# Fitting an antibody Fv to a fungal DRBM domain

A glutamine with a long polar side chain stands on one strand of the target, a DRBM domain-containing protein from Tulasnella calospora MUT 4182. Around it lie small valines, charged residues and a leucine-bearing helix. Every structure and binding verdict here comes from computation, not experiment.

Target: MSSKSNKGHPSTQYRLQLNTIEQDGYAKFDIKYEETGPTNKPTWVFVVTVESVHSSLSKSIKIGTSCQGTGSTKGEAKDAACEEMVLLFADYNISPKIGS

Starting Fv: VH: QVQLQQSGDDLVKPGASVKLSCKASGYTFRHYFIDWIKQRPGQGLEWIGRIYLRNLKTYYNEIFKGKATLTVDISSSTAYIQLSSLSSEDSAVYFCARTNVQDASDYYWGQGTSVTVSS VL: DIQMTQSPASLSASVGETVTITCRTSGDILKRLAWYQQKQGKSPQLLVYNAKNLKDGVPSRFSGSGSVTQYTLKISSLQPEDFGNYYCQHSFGGSFTFGGGTKVEIK

Predicted complex (target, then binder):
Amino acid sequence: MSSKSNKGHPSTQYRLQLNTIEQDGYAKFDIKYEETGPTNKPTWVFVVTVESVHSSLSKSIKIGTSCQGTGSTKGEAKDAACEEMVLLFADYNISPKIGS
Amino acid sequence: QVQLQQSGDDLVKPGASVKLSCKASGYTFRHYFIDWIKQRPGQGLEWIGRIYLRNLKTYYNEIFKGKATLTVDISSSTAYIQLSSLSSEDSAVYFCARTNVQDASDYYWGQGTSVTVSS
Amino acid sequence: DIQMTQSPASLSASVGETVTITCRTSGDILKRLAWYQQKQGKSPQLLVYNAKNLKDGVPSRFSGSGSVTQYTLKISSLQPEDFGNYYCQHSFGGSFTFGGGTKVEIK
């Protein structure tokens, strides 16, 4: 019996891509979350913040830059926040599969 | 430089509707919101709602649902707010602002449009 | 959902003084807070974003701080051009809420 991983699903790949950006040394991120709204129908909010960037990006991406995502589950909200940050780095030609 | 040009001031009758415009120069593919903000004379700033340009989804302050409708015409780079069933409470300056969801420092405001509802 | 209380509603100060404006929120907004300055008859201008980051071109006498539910704008060594209205604003959860504002007047 083999279990299927979420790693191939498009909505979960942004978490993996963000981790790769960190591991490749382009940036360090802080990730926080909170809930809001009625207790029986919470909205989850994730905020991904740039804590540091590689010197090659310091003129392009400022420390403290942050993206948020929301969702009815923690996973959905985290994926949404990570997506926005991954797209920011893609704007500067940094995709997790682009090495030097 | 980014410029947000808002439509001219309006004098309108109670019960009517008005549609205000906010034209941005140089729209590009980016992750932007267009926000609308109300300011009554001598009062503070009150957020009405926003439209996300990437997917055209709208988000409203609950107190403005049914009052305000936000739209955008991408081809003309123009955002609109329609205010319905106008009353004296709607007399205000209405601002548009463009914000970058990826860069909170990338934030520009229009000059504002004054709406006066007179009986 | 998130309520904001900005204080004080007004203050008087002399050029050269240091002033502090406080914004409290009803829940943790994860530092998604901005500070704006608005001059009479003008559009608001962004000073600080993400609680503590100074927008490019804003003088270093402005500083933001705080976390969770309490945030502060500090204006060190007030200049004549600093008199006006100040607003905090949060972007938490995809909505925007403004504080009630603080009028900073010359003494």

Numbering is sequential along each chain. Binder residues are marked VH or VL, and all others, such as that glutamine, Q68, are the target's.

## Round 1

Does G to R at position 93 of VL bind better or worse than the starting design, our first running best? Far worse, by prediction.

VL G93, in CDR-L3, hydrogen-bonds to Q68 through its backbone. With arginine, no reliable complex emerges. The loop may need glycine's flexibility or small size.

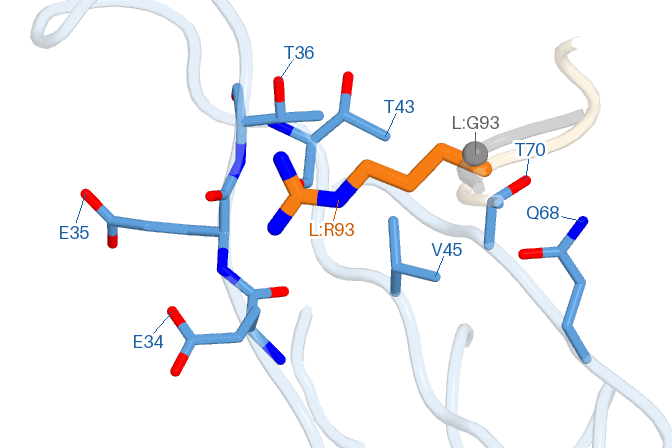
G to R at VL 93, overlaid on the earlier pose near V45, Q68 and T70, with the old side chain gray, the new orange and target residues blue. Each close-up shows one of several predicted models, with close polar atoms joined by dashes; the text goes by what most predictions agree on, which may be fewer bonds.

## Round 2

How does binding shift with Q to A at position 102 of VH? It is predicted to shift upward.

The CDR-H3 glutamine rests against C67 and L88 and hydrogen-bonds to the backbone of E84. Alanine instead makes a backbone-to-backbone hydrogen bond with S66, suggesting that a small side chain lets the loop approach the strand. This becomes the running best.

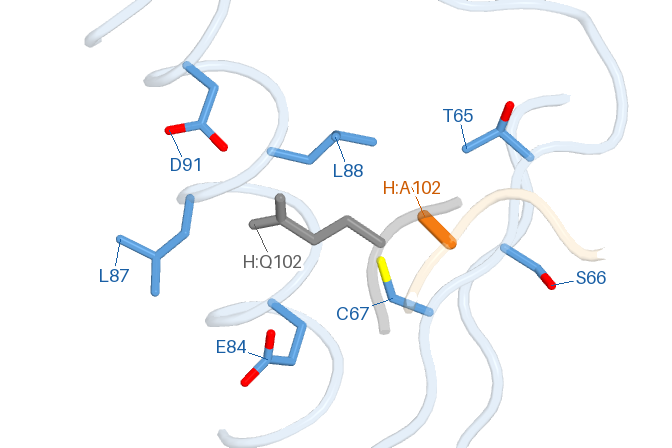
Q to A at VH 102, beside S66, C67, E84 and L88.

## Round 3

Would H to I at position 31 of VH outcompete the running best? No, it is expected to lose.

This CDR-H1 histidine touches L88 and hydrogen-bonds to D91 on the helix. Isoleucine merely leans on D91, and a hydrocarbon is probably a poor partner for that carboxylate. Histidine stays.

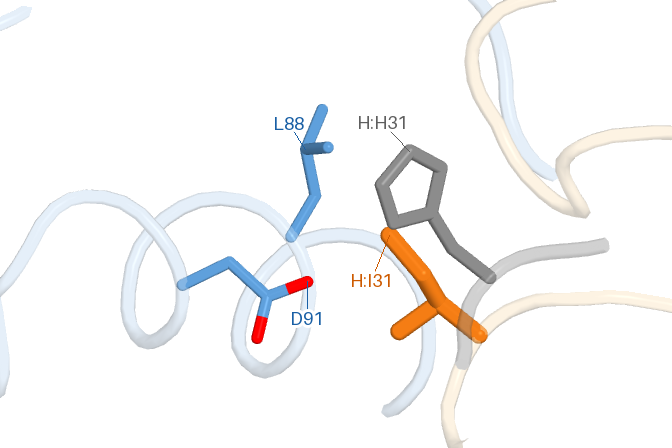
H to I at VH 31, with L88 and D91.

## Round 4

With G to I at position 93 of VL, is binding predicted to drop? Yes, steeply.

The glycine's backbone bond to Q68 again gives way to an uncertain pose. Charged and hydrophobic replacements both fare badly, which points to size or backbone shape as the constraint.

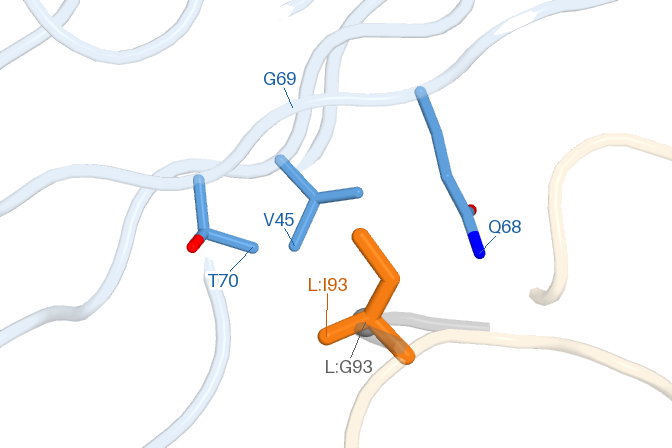
G to I at VL 93, near V45, Q68 and T70.

## Round 5

What happens to the bound state with H to Y at position 31 and V to P at position 101 of VH, plus K to N at position 52 of VL? The modelled complex is greatly destabilised.

VH Y31 loses histidine's hold on L88 and D91. VH P101 sits against E84, which valine only grazes, while VL 52 has no lasting contact either way. VH R54 gains a salt bridge to E83 and VL N50 a hydrogen bond to S66, but the bonds from VH A102 to S66 and VH S105 to K62 disappear, as does the packing of VH Y52 against E84. No single replacement can be blamed, and none is kept.

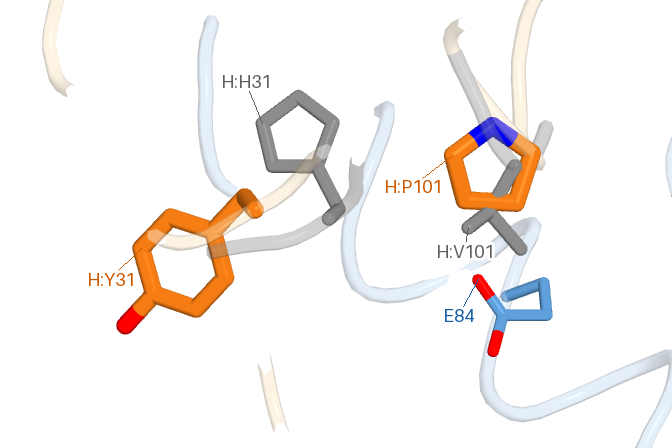
H to Y at VH 31 and V to P at VH 101, with E84 and the old binder overlaid on the new pose.

## Round 6

Is binding better or worse with V to P at position 101 of VH, plus R to Q at position 32 and G to L at position 93 of VL? The prediction is far worse.

In the running best, VL R32 hydrogen-bonds to S66 and Q68. The variant has no dependable pose. Losing VL G93 could suffice, judging by earlier rounds, so little can be inferred about the other replacements.

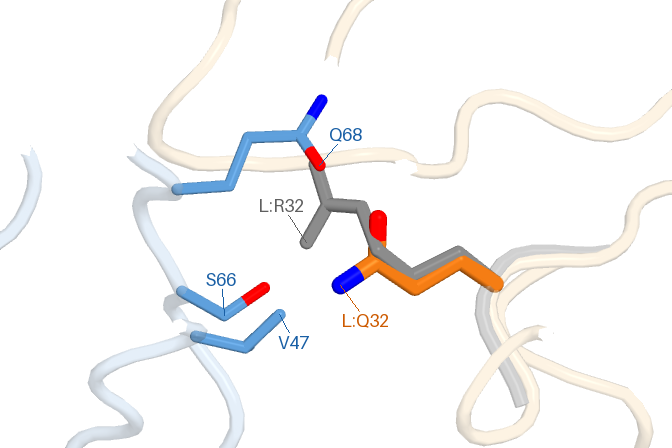
R to Q at VL 32, overlaid on the earlier pose beside V47, S66 and Q68.

## Round 7

How does binding move with R to Y at position 54 of VH, plus D to L at position 28 and Y to V at position 49 of VL? Sharply downward, in the model.

VH R54 lies against L87 and forms a salt bridge with D91. VL D28 sits near the like-charged E34, and framework residue VL Y49 brushes K62. The variant finds no convincing placement. Losing the salt bridge may outweigh any relief of repulsion, though the effects cannot be separated.

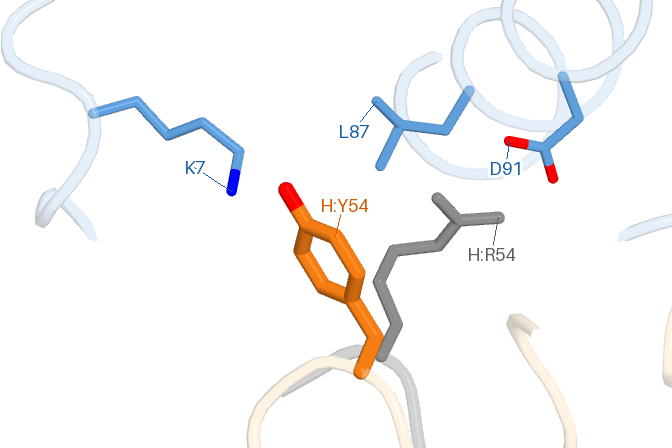
R to Y at VH 54, overlaid on the earlier pose near L87 and D91.

## Round 8

Would Y to E at position 52 and D to T at position 103 of VH, plus L to G at position 30 of VL, outcompete the running best? No, the variant is predicted to lose heavily.

VH Y52 hydrogen-bonds to E84, VH D103 forms a salt bridge with K62, and VL L30 covers K32, Y33, E34 and V47. No trustworthy pose remains. Setting acid against acid, removing a charge pair and stripping away packing could each contribute.

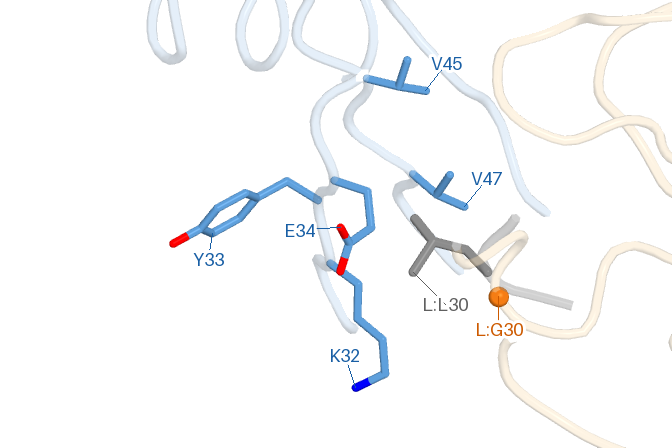
L to G at VL 30, overlaid on the earlier pose by K32, Y33, E34 and V47.

## Round 9

Given F to Y at position 92 of VL, is binding expected to drop? Yes, by a wide margin.

Phenylalanine lies against E34, T36 and V45, whereas tyrosine keeps only T36 and V45. Its hydroxyl may be awkward to accommodate, but the contacts hardly explain so large a fall. Phenylalanine stays.

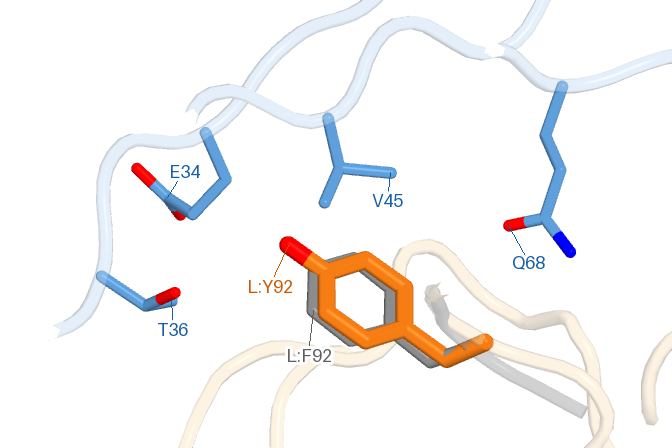
F to Y at VL 92, with E34, T36 and V45.

## Round 10

How does V to I at position 101 of VH affect the bound state? It is predicted to stabilise it.

Valine grazes S66 and E84, while isoleucine lightly touches T65, S66, C67 and L88. VH H31 gains packing and a hydrogen bond with Y92, and VH A102 meets I61, although the bonds from VH A102 to S66 and VH S105 to K62 go. The extra carbon seems to reseat the loop between strand and helix. This is the new running best.

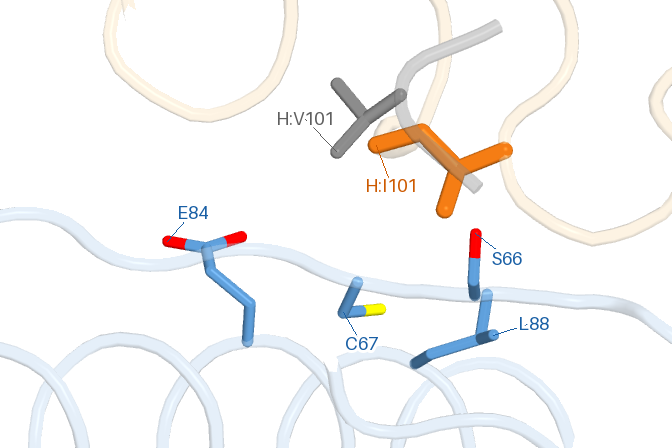
V to I at VH 101, among S66, C67, E84 and L88.

## Round 11

Does D to E at position 103 of VH bind better or worse? Worse, as computed.

Aspartate rests against K62, but the longer glutamate only skims S66. Despite new contacts with L87 and the S66 backbone elsewhere, VH H31 loses Y92 and VH A102 loses I61. Length appears to matter even with charge preserved, and aspartate stays.

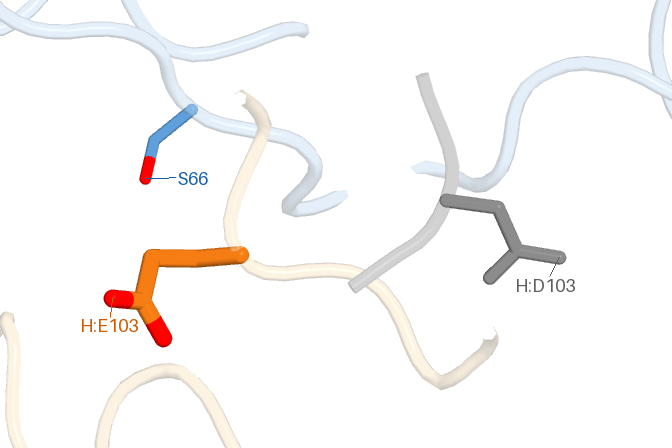
D to E at VH 103, near S66, with the old binder overlaid on the new pose.

## Round 12

Which way does binding shift with R to Y at position 32 of VL? The predicted shift is downward.

Tyrosine preserves arginine's packing against V47 and Q68 and its hydrogen bond to S66, but not the one to Q68. VH A102 regains its S66 bond and leaves I61, while VH H31 loses its Y92 bond and D91 packing. The rigid ring may nudge the whole interface. It is not kept.

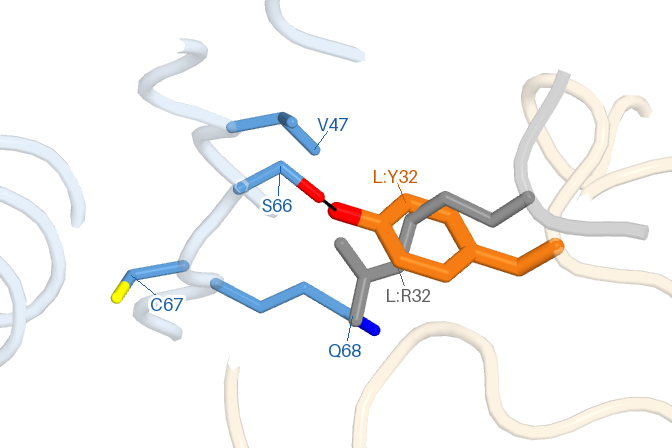
R to Y at VL 32, with V47, S66 and Q68.

## Round 13

Would T to K at position 99 of VH, plus R to L at position 32 and F to L at position 92 of VL, outcompete the running best? Yes, it is predicted to win.

VL L32 keeps V47 but gives up arginine's contacts with S66 and Q68. VL L92 keeps V45 and leaves E34. VH 99 makes no stable contact before or after, and VH H31 loses its packing against D91. Leucines may suit the valines well, but the contacts do not explain the gain, and no replacement earns credit alone. All three enter the running best.

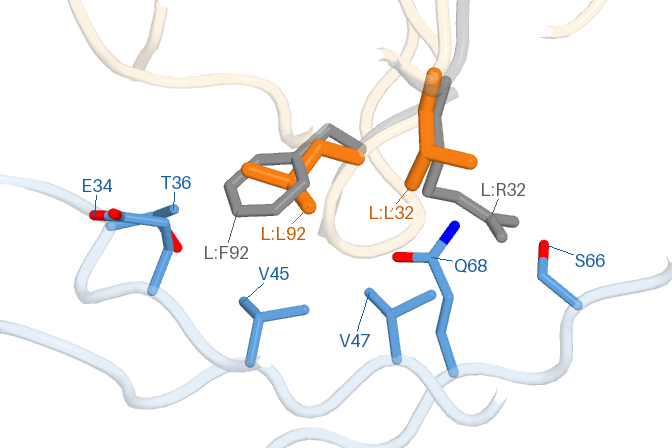
F to L at VL 92 and R to L at VL 32, with V45, V47, S66 and Q68.

## Round 14

With S to T at position 91 of VL, is binding predicted to drop? Yes, it is.

The backbone hydrogen bond to Q68 survives. Further away, VH I101 gains packing against L88, but VH H31 loses its D91 bond and VH Y52 loses E84. The added methyl may tilt the Fv on the helix. Serine stays.

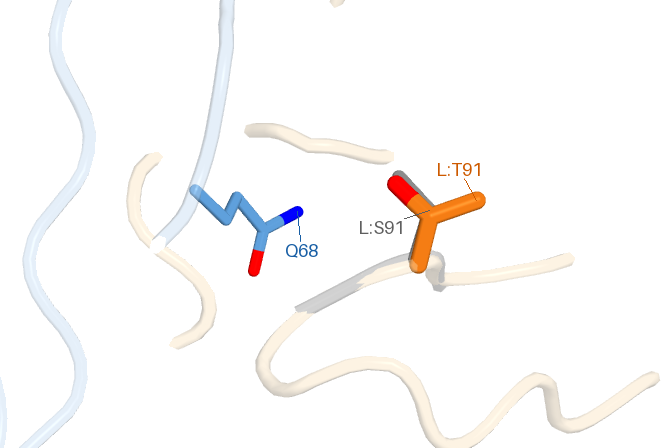
S to T at VL 91, beside Q68.

## Round 15

What does H to Y at position 31 of VH do to the bound state? It destabilises the modelled complex.

Histidine touches L88 and Y92 and hydrogen-bonds to D91 and Y92. Tyrosine lies against D91 and Y92 but bonds only to the D91 backbone, and VH Y52 loses E84. As with isoleucine, the likely shortfall is histidine's compact polar fit, so it is retained.

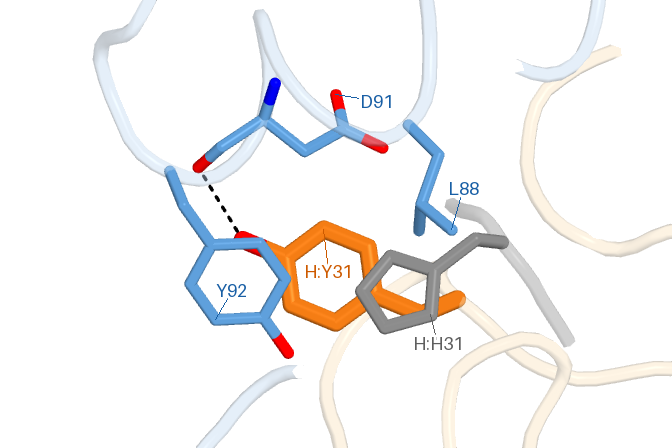
H to Y at VH 31, with L88, D91 and Y92.

## What this target wants

The best design, from round 13, carries VH K99, I101 and A102 with VL L32 and L92. It has a confident modelled interface and is predicted to bind far better than the start.

Final Fv: VH: QVQLQQSGDDLVKPGASVKLSCKASGYTFRHYFIDWIKQRPGQGLEWIGRIYLRNLKTYYNEIFKGKATLTVDISSSTAYIQLSSLSSEDSAVYFCARKNIADASDYYWGQGTSVTVSS VL: DIQMTQSPASLSASVGETVTITCRTSGDILKLLAWYQQKQGKSPQLLVYNAKNLKDGVPSRFSGSGSVTQYTLKISSLQPEDFGNYYCQHSLGGSFTFGGGTKVEIK

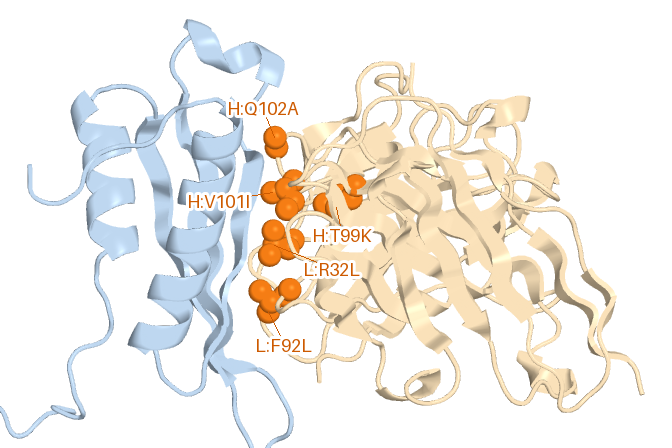
The final complex, with the target pale blue, the binder pale orange and side chains changed from the start as orange spheres.

Along the helix, the predictions favor histidine at VH 31 for D91 and Y92. They also retain tyrosine at VH 52 for E84 and arginine at VH 54 for D91, though these were replaced only in groups. In CDR-H3 they favor isoleucine at VH 101, a small alanine at VH 102 beside I61 and L88, and a short acid at VH 103 against K62.

On the strands, they favor glycine at VL 93 and serine at VL 91, whose backbones hold Q68. Leucines at VL 30, 32 and 92 cover the patch around V45 and V47, with support only from combined replacements. The predictions warn against bulk at VL 93, branching at VL 91, a longer acid at VH 103, isoleucine at VH 31, and tyrosine at VH 31, VL 32 or VL 92.